Researcher: The target is lactococcin A immunity protein from Ligilactobacillus acidipiscis, possibly one domain of it.
Target sequence: MKRNKAAEDIAKDINSLLQDAITEDERTLLIAAKRRLDKKEYLPKIVGGLKGDLTPLATGRKLSPQVSKFYLKLLNSKYSDKGLGRGLFAVWGNSF
Starting nanobody: EVQLVESGGGLVQAGGSLRLSCVASGITDGLDRMAWYRQPPGNERDWVATIYEDDTYYADSVKGRFTVSRDNAKNTLYLQMNSLEPEDTATYYCWDNKRKIWGQGTLVTVSS

Predicted starting complex, target first:
């Protein structure tokens, strides 16, 4: 199964954020997501997990500006079930 | 009580090498989520390298020159620094992400 443009876009964002001035907690969570992407794990699960990991930092107002922007991108519809519709033509969907 | 103590800093000429150590006392479950940061004089702390389980990650500015590693039997995190440049001058800190603690730092000065 090939990774689609959504997986590539998320990986590119994470690689850029890892080179930016982000907090230690943010860095560890992004590294965990990058490891899953590099292992080609199911993309909707990766996105859902990353959103879940970042939410406590968001509610605690502990997100750096650049990670906050990334977090809001993940919440918006492009990475939802509809945005990943057929998934990678592989059943991934928005499986919360 | 958990403490991190860095050592191995000093004065070195550009092009030289140093190996930093961070001894973690009071840790019994391994050094699986550890990092090195550095603070140049008058600046904020910058990320240098992270060890996360069996994988390592580096800032672009140190890739190919620095290597992070650990020895769990000695509860010690290492940073091997090669091809040092004056821009590497900073106080280097060990960070334990699981426990949210910093070491006291060790000063590295790279002369031109």
């Amino acid at each position: 199964m090939k990774r689609n443009k959504a997986a590539e876009d998320i990986a590119k964002d994470i690689n850029s954020l890892l080179q930016d001035a982000i907090t230690e907690d943010e860095r560890t969570l992004l590294i965990a997501a990058k490891r899953r992407l590099d292992k080609k794990e199911y993309l909707p699960k990766i996105v859902g997990g990353l959103k879940g990991d970042l939410t406590p930092l968001a509610t605690g107002r502990k997100l750096s500006p650049q990670v906050s922007k990334f977090y809001l991108k993940l919440l918006n519809s492009k990475y939802s079930d509809k945005g990943l519709g057929r998934g990678l033509f592989a059943v991934w969907g928005n499986s919360f | 009580e958990v403490q991190l103590v860095e050592s191995g800093g000093g004065l070195v000429q550009a092009g030289g090498s140093l190996r930093l150590s961070c001894v973690a006392s009071g840790i019994t479950d391994g050094l699986d989520r550890m990092a090195w940061y550095r603070q140049p004089p008058g600046n904020e702390r910058d990320w240098v390298a992270t060890i996360y389980e069996d994988d390592t990650y580096y800032a672009d500015s140190v890739k190919g020159r620095f290597t992070v590693s650990r020895d769990n039997a000695k509860n010690t995190l290492y940073l091997q620094m090669n091809s040092l440049e004056p821009e590497d001058t900073a106080t280097y800190y060990c960070w334990d992400n699981k426990r949210k603690i910093w070491g006291q730092g060790t000063l590295v000065t790279v002369s031109s």
Both chains are numbered sequentially from their first residue, and every structure and binding effect discussed here is computed by a structure prediction model's interface scoring, not measured. The first step is Y52T + D55P + N97Y, with two mutations in CDR2 and one in CDR3. What happens?

Modeller: The triple variant is predicted to bind far worse, so the starting design remains the parent. In it, the binder's Tyr52 lies against the target's Thr28, Ile31, Ala32 and Arg35, Asp55 forms a salt bridge with Arg35, and Asn97 hydrogen-bonds to Thr28. With all three replaced, the model finds no dependable placement. Losing an aromatic surface and a negative charge beside Arg35 probably hurts, but the three effects can't be separated.

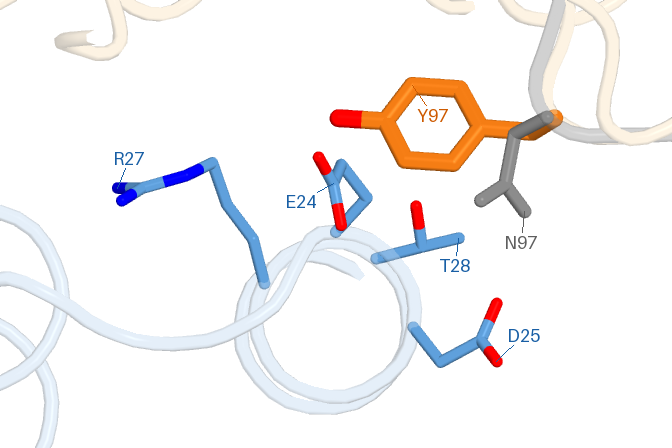
N97Y near target residues Glu24, Asp25, Arg27 and Thr28, laid onto the parent's pose, with the old side chain gray, the new one orange and the target blue. Throughout, dashed lines are the polar contacts of just the one model drawn; the discussion ignores those that don't recur across predictions.

Researcher: The next step is Y58D + W95D + K100N. Tyr58 is in CDR2, the other two in CDR3. How does it compare?

Modeller: It is predicted to bind far worse, and the parent is unchanged. The binder's Trp95 rests on the target's Glu24, and Lys100 forms a salt bridge with Asp25. Tyr58 contributes through its backbone, which hydrogen-bonds to Gln19. The variant has no reliable pose. A likely reason is charge: W95D brings a negative group towards acidic Glu24, while K100N removes the positive partner of Asp25.

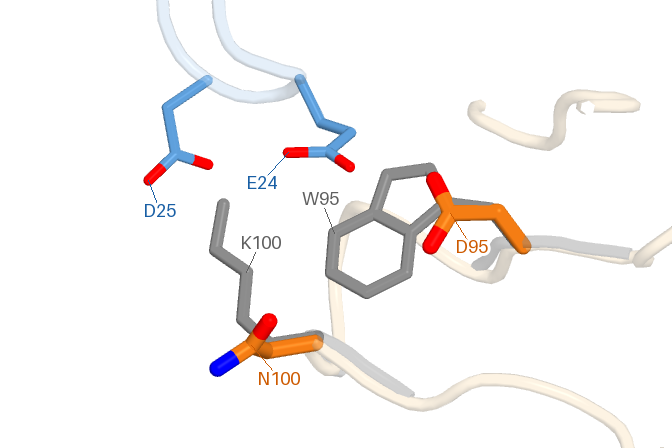
W95D and K100N beside target residues Glu24 and Asp25, laid onto the parent's pose.

Researcher: What about Y52F + E53Y + K100A, which keeps an aromatic ring at 52 but removes a charge at each of the other two positions?

Modeller: This too is predicted to bind far worse, and nothing is carried forward. In the parent, CDR2's Glu53 pairs with the target's Arg35, and CDR3's Lys100 pairs with Asp25. Neither Tyr53 nor Ala100 can replace those salt bridges, which plausibly explains much of the loss. Phe52 keeps the ring, but its own effect is hidden because the complex as a whole is no longer placed with any certainty.

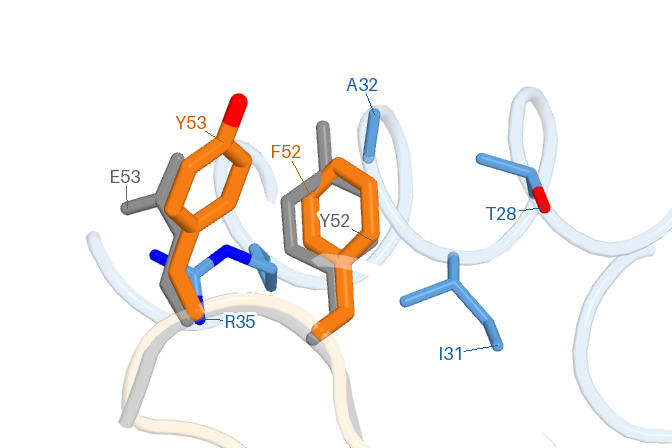
Y52F and E53Y near target residues Thr28, Ile31, Ala32 and Arg35, laid onto the parent's pose.

Researcher: Now R33K + T50W + D55E. Two of these preserve charge, while the CDR2 mutation T50W swaps a small side chain for a very large one.

Modeller: The combination is predicted to bind far worse, leaving the parent as it is. Arg33, in CDR1, has no steady contact with the target, and Asp55 has its salt bridge with Arg35. Thr50 sits against the target's Ile31. Tryptophan may simply be too bulky there, though with no settled pose for the variant that stays a suspicion.

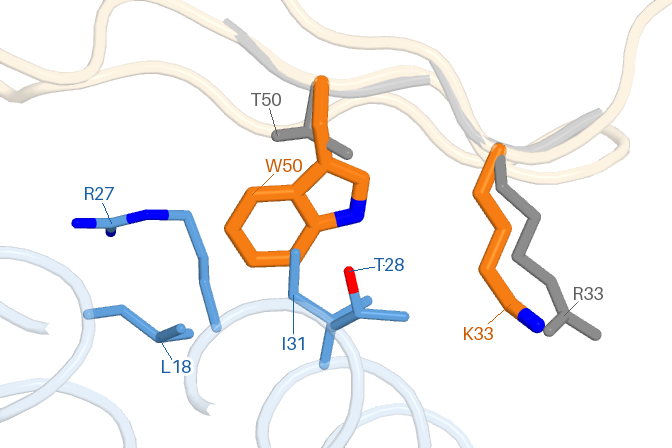
R33K and T50W near target residues Leu18, Arg27, Thr28 and Ile31, laid onto the parent's pose.

Researcher: The next step is a single mutation, N97A in CDR3. It gives up the side chain that hydrogen-bonds to Thr28.

Modeller: N97A is predicted to bind better, and it becomes the new parent. The hydrogen bond goes, but Ala97 still rests against the target's Thr28. One inference is that a small, nonpolar side chain suits this contact better than a polar one whose hydrogen bond adds little overall.

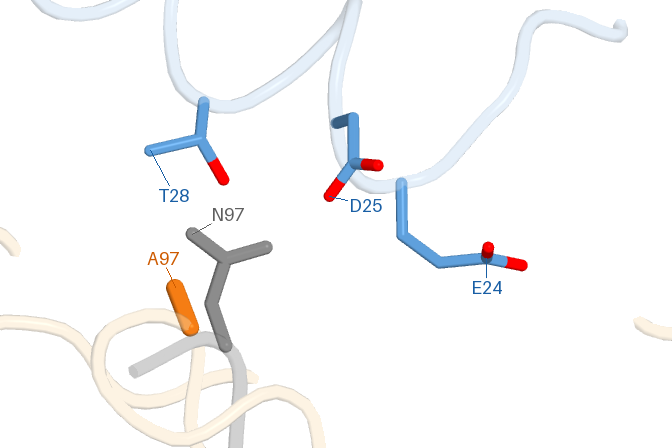
N97A near target residues Glu24, Asp25 and Thr28.

Researcher: With Ala97 in place, consider D54E + D55G + Y57N, all in CDR2.

Modeller: That step is predicted to bind far worse, so the parent stands. Its Tyr57 covers the target's Ile31, Lys34 and Arg35, Asp55 pairs with Arg35, and Asp54 makes only slight contact with Arg35. The variant loses its defined placement. Asn57 offers much less surface than tyrosine and Gly55 carries no charge, so either could contribute.

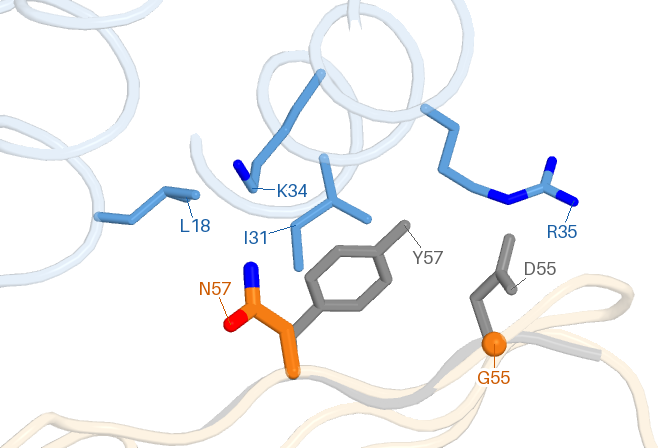
D55G and Y57N near target residues Leu18, Ile31, Lys34 and Arg35, laid onto the parent's pose.

Researcher: R33Q is next, alone, at the CDR1 position that has no steady target contact.

Modeller: Even so, it is predicted to bind far worse, and Arg33 stays in the parent. The model can't place the variant consistently. The contacts don't explain this, since Arg33 has no lasting interaction to lose.

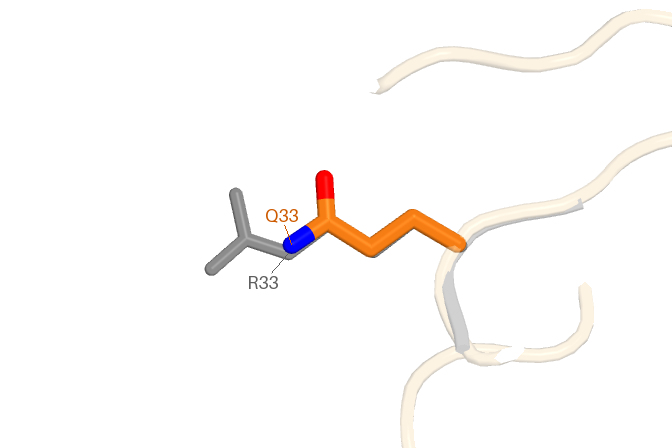
R33Q laid onto the parent's pose, with no target residue close enough to be drawn.

Researcher: What does Y57R + Y58T + W95N do, with two aromatic residues changed in CDR2 and one in CDR3?

Modeller: It is predicted to bind far worse, and the parent doesn't change. Tyr57 lies over the target's Lys34 and Arg35 as well as Ile31, so Arg57 puts a positive charge near two others. Repulsion is a reasonable suspect. Trp95's aromatic contact with Glu24 is also removed, and the variant's pose is too uncertain to apportion the damage.

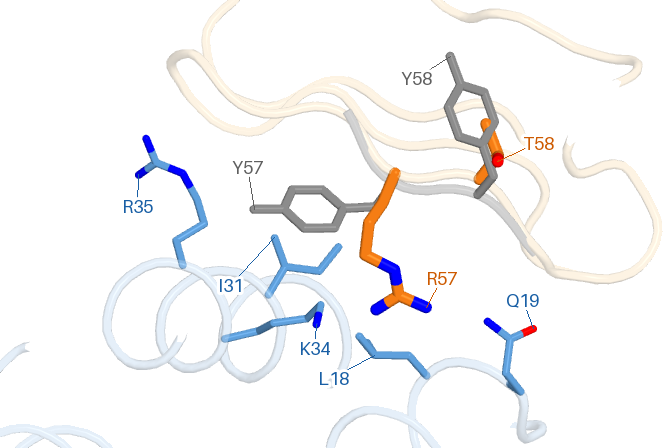
Y57R and Y58T near target residues Leu18, Gln19, Ile31, Lys34 and Arg35, laid onto the parent's pose.

Researcher: R33Q returns in the next step, now as L31M + R33Q + A59F. The first two are in CDR1, and A59F is in CDR2.

Modeller: Together they are predicted to bind better, and all three enter the parent. Ala59 makes only slight contact with the target's Gln19, whereas Phe59 lies firmly against it. Gln33 now rests on Thr28, while Met31, like Leu31, has no steady contact. Tyr57 gives up its contact with Lys34. The larger surface at 59 may help make Gln33 tolerable, but this step alone doesn't prove it.

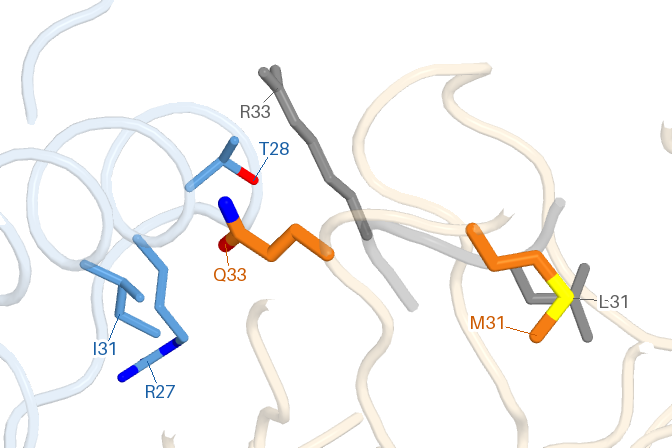
L31M and R33Q near target residues Arg27, Thr28 and Ile31.

Researcher: Then F59A is informative, because it reverts only that position and keeps Met31 and Gln33.

Modeller: The reversion is predicted to bind far worse, so Phe59 stays. Ala59 returns to a slight touch on Gln19, the pose shifts, and Gln33 loses its contact with Thr28. In this background, the large side chain at 59 appears to help hold the binder in position.

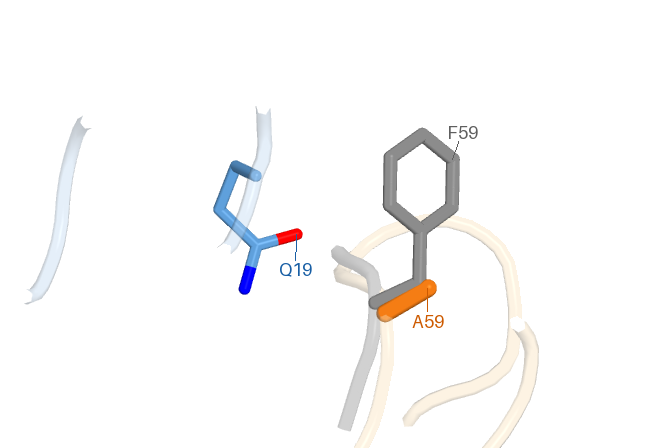
F59A beside target residue Gln19.

Researcher: Next comes Y52D + E53Y + A97S, spanning CDR2 and CDR3.

Modeller: The trio is predicted to bind far worse, and the parent is kept. There, Tyr52 covers the target's Ile31, Ala32 and Arg35, Glu53 forms its salt bridge with Arg35, and Ala97 meets Thr28. No trustworthy arrangement remains for the variant. Asp52 lacks the broad aromatic surface that suits Ile31 and Ala32, and Tyr53 lacks the charge for Arg35, but their shares of the loss are unknown.

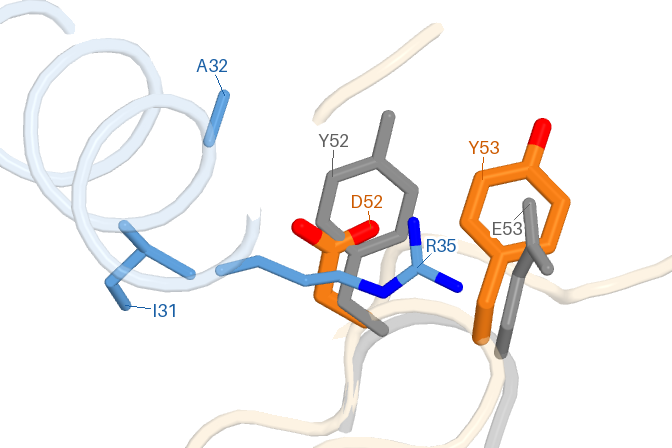
Y52D and E53Y near target residues Ile31, Ala32 and Arg35, laid onto the parent's pose.

Researcher: Gln33 now touches Thr28. What if it becomes aromatic, with Q33Y alone?

Modeller: Q33Y is predicted to bind far worse, and the parent retains Gln33. The model doesn't resolve a stable position for the variant. Tyrosine is bulkier than glutamine and may fit poorly, but the contacts give no direct evidence for that.

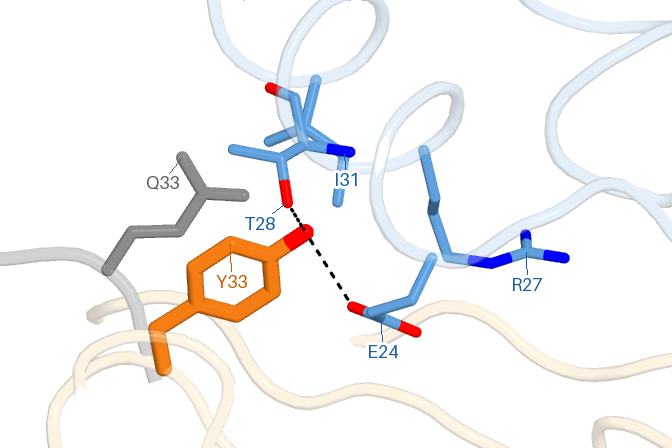
Q33Y near target residues Glu24, Arg27, Thr28 and Ile31.

Researcher: Position 33 changes again in Q33L + E53Y + Y58Q, this time to a nonpolar residue.

Modeller: This one is predicted to bind worse, so none of the three is kept, though the binding pose survives. Leu33 makes only light contact with the target's Thr28. Tyr53 still lies against Arg35 but has no salt bridge with it. Gln58 preserves the backbone hydrogen bond to Gln19, as expected for an interaction that doesn't use the side chain. The lost charge pairing is a plausible cost, alongside the weaker contact at 33.

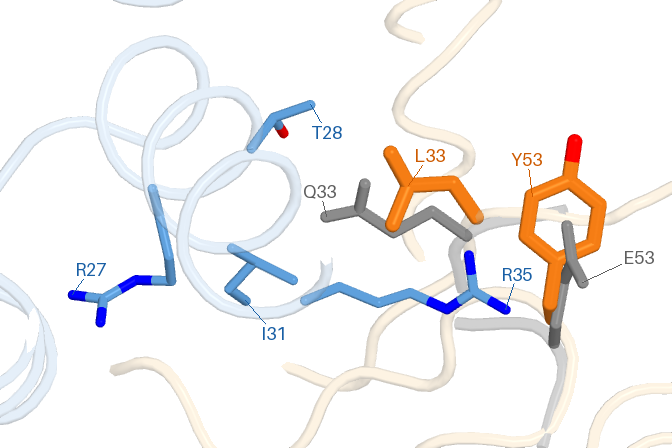
Q33L and E53Y near target residues Arg27, Thr28, Ile31 and Arg35.

Researcher: Y52G isolates the CDR2 position that has so far changed only in combinations.

Modeller: By itself, Y52G is predicted to bind far worse, and Tyr52 remains in the parent. Glycine has no side chain to cover Ile31, Ala32 and Arg35 on the target, and the predicted placement falls apart. This is clear support for a substantial side chain here.

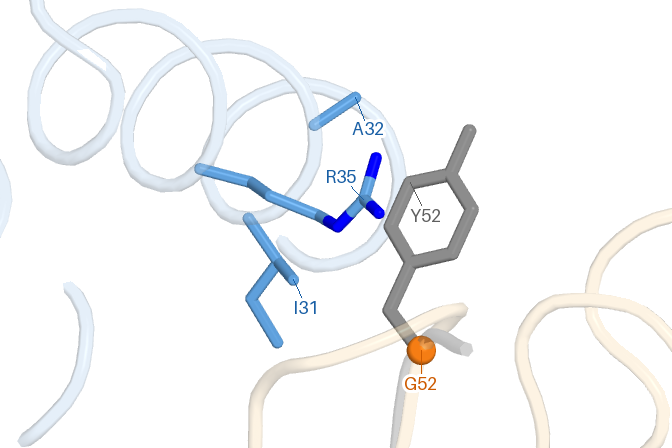
Y52G near target residues Ile31, Ala32 and Arg35, laid onto the parent's pose.

Researcher: And F59D, which puts a small, charged side chain against Gln19?

Modeller: F59D is predicted to bind far worse, leaving Phe59 in the parent. Again there is no settled pose. Aspartate can't offer the broad surface that phenylalanine lays against Gln19, which is consistent with the result for F59A.

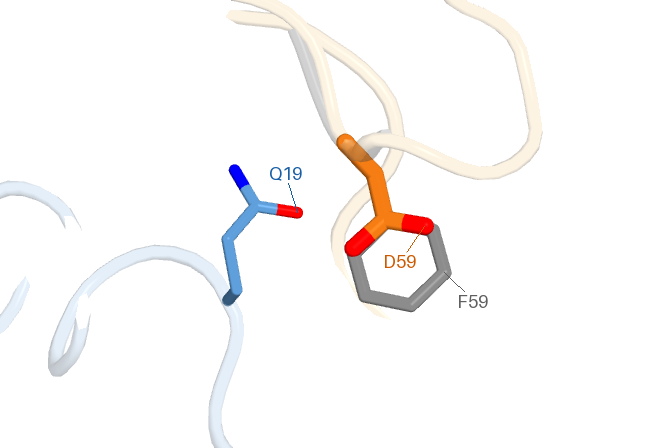
F59D beside target residue Gln19, laid onto the parent's pose.

Researcher: The next step is M34L + D55S + W95Y, one mutation in each CDR. Asp55 currently pairs with both Arg35 and Lys39.

Modeller: The set is predicted to bind better, and all three mutations join the parent. Ser55 replaces the salt bridges with a hydrogen bond to Arg35, while neighbouring Asp54 now forms salt bridges with Arg35 and Lys39. Tyr95 keeps the aromatic contact with Glu24, and Tyr57 regains Lys34. Position 34 has no steady target contact either way. The negative charge seems to be supplied adequately from 54, but which mutation brings the gain is unresolved.

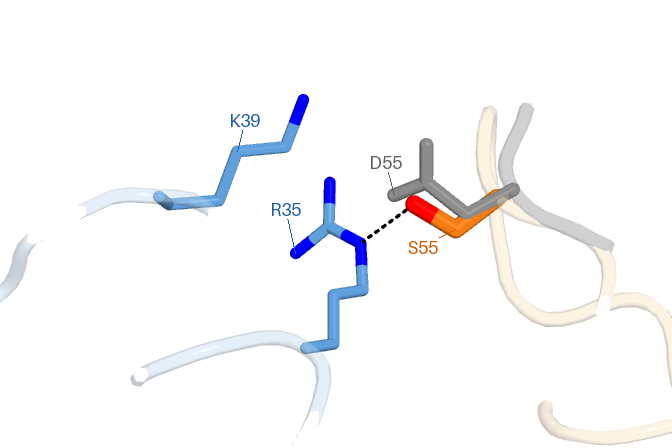
D55S near target residues Arg35 and Lys39.

Researcher: T50S is a small change in CDR2: the hydroxyl stays and a methyl group goes.

Modeller: It is predicted to bind worse, so Thr50 stays in the parent. Ser50 only grazes the target's Ile31, probably because that nonpolar methyl is missing. Gln33 also loses its hydrogen bond to the backbone of Thr28 and its contacts with Thr28 and Ile31.

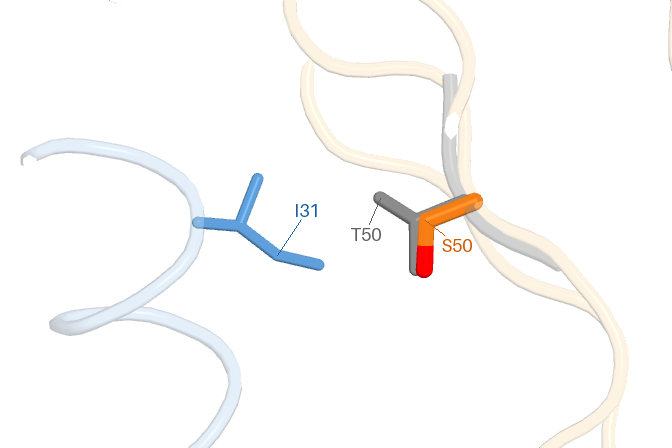
T50S beside target residue Ile31.

Researcher: F59Y keeps the ring at 59 and adds a hydroxyl. Does that matter?

Modeller: Hardly: F59Y is predicted to bind about equally well, and the parent keeps Phe59. Both side chains lie against the target's Gln19, so the aromatic surface seems to matter more than the added polar group.

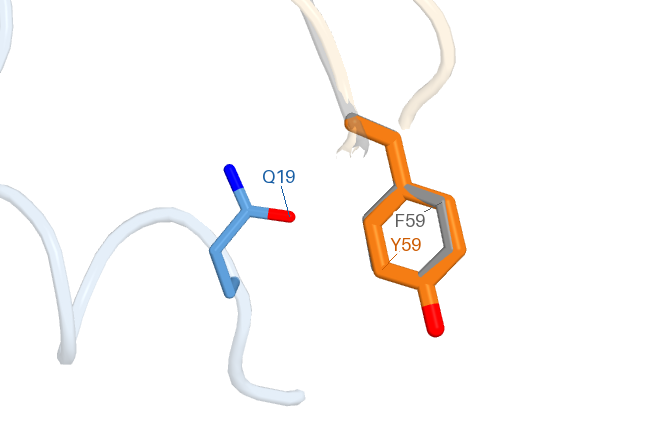
F59Y beside target residue Gln19.

Researcher: Now S55E + F59A + A97G, which restores a negative charge at 55 and trims the other two side chains.

Modeller: The step is predicted to bind far worse, and the parent is retained. Glu55 comes close to the target's Asp38, where like charges should repel. Ala59 and Gly97 make only slight contact with Gln19 and Thr28. F59A is already harmful alone in the earlier parent, so the loss can't be pinned on Glu55.

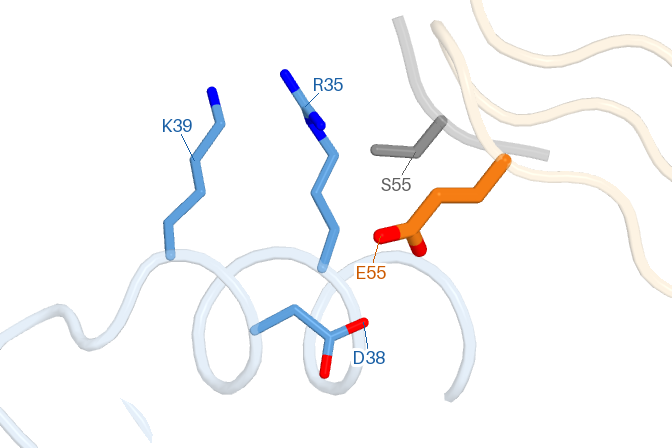
S55E near target residues Arg35, Asp38 and Lys39.

Researcher: Which design is the overall best, and what does it carry?

Modeller: It is the current parent, with L31M + R33Q + M34L + D55S + A59F + W95Y + N97A relative to the start. It is predicted to bind far better than the starting design.
Best sequence: EVQLVESGGGLVQAGGSLRLSCVASGITDGMDQLAWYRQPPGNERDWVATIYEDSTYYFDSVKGRFTVSRDNAKNTLYLQMNSLEPEDTATYYCYDAKRKIWGQGTLVTVSS

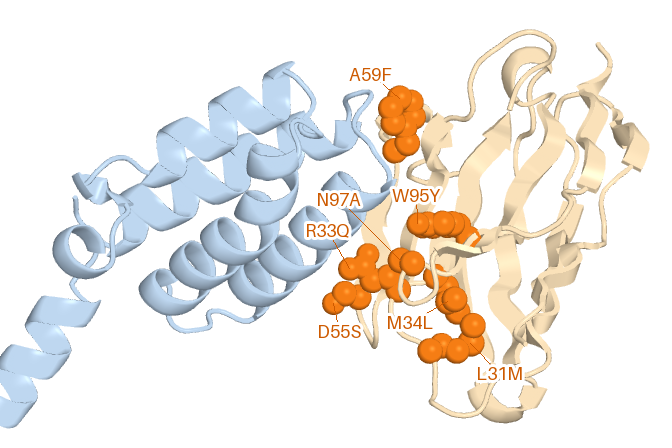
The whole final complex, with the target pale blue, the binder pale orange and the side chains that differ from the start shown as orange spheres.

Researcher: So what does this target want from a binder?

Modeller: The predictions favor a binder that matches a helical surface of mixed character. Around the target's Ile31, Ala32 and Arg35, they favor a substantial side chain at 52; tyrosine serves, and glycine fails on its own. Tyr57 extends that cover over Ile31, Lys34 and Arg35, and its replacements appear only in poor combinations. Threonine suits position 50, where serine is worse and tryptophan is doubtful.

Arg35 and Lys39 call for negative charge. Glu53 and Asp54 supply it in the best design, with Ser55 adding a hydrogen bond. Every step that removes Glu53's charge does worse, though always with other changes. More acid isn't automatically better, since Glu55 comes near Asp38. At the acidic end, Lys100 pairs with Asp25 and an aromatic residue at 95 meets Glu24. Removing either feature coincides with large losses, again only in combinations.

At Gln19, position 59 wants a broad aromatic side chain: phenylalanine and tyrosine are equivalent, while alanine and aspartate are much worse in the background with Gln33. The backbones of Tyr58 and Asp60 also hydrogen-bond to Gln19. Near Thr28, a small nonpolar alanine at 97 is favored over asparagine. Glutamine at 33 works alongside Phe59 and Met31 but fails when introduced alone, so that position is best judged together with its neighbours, not by itself.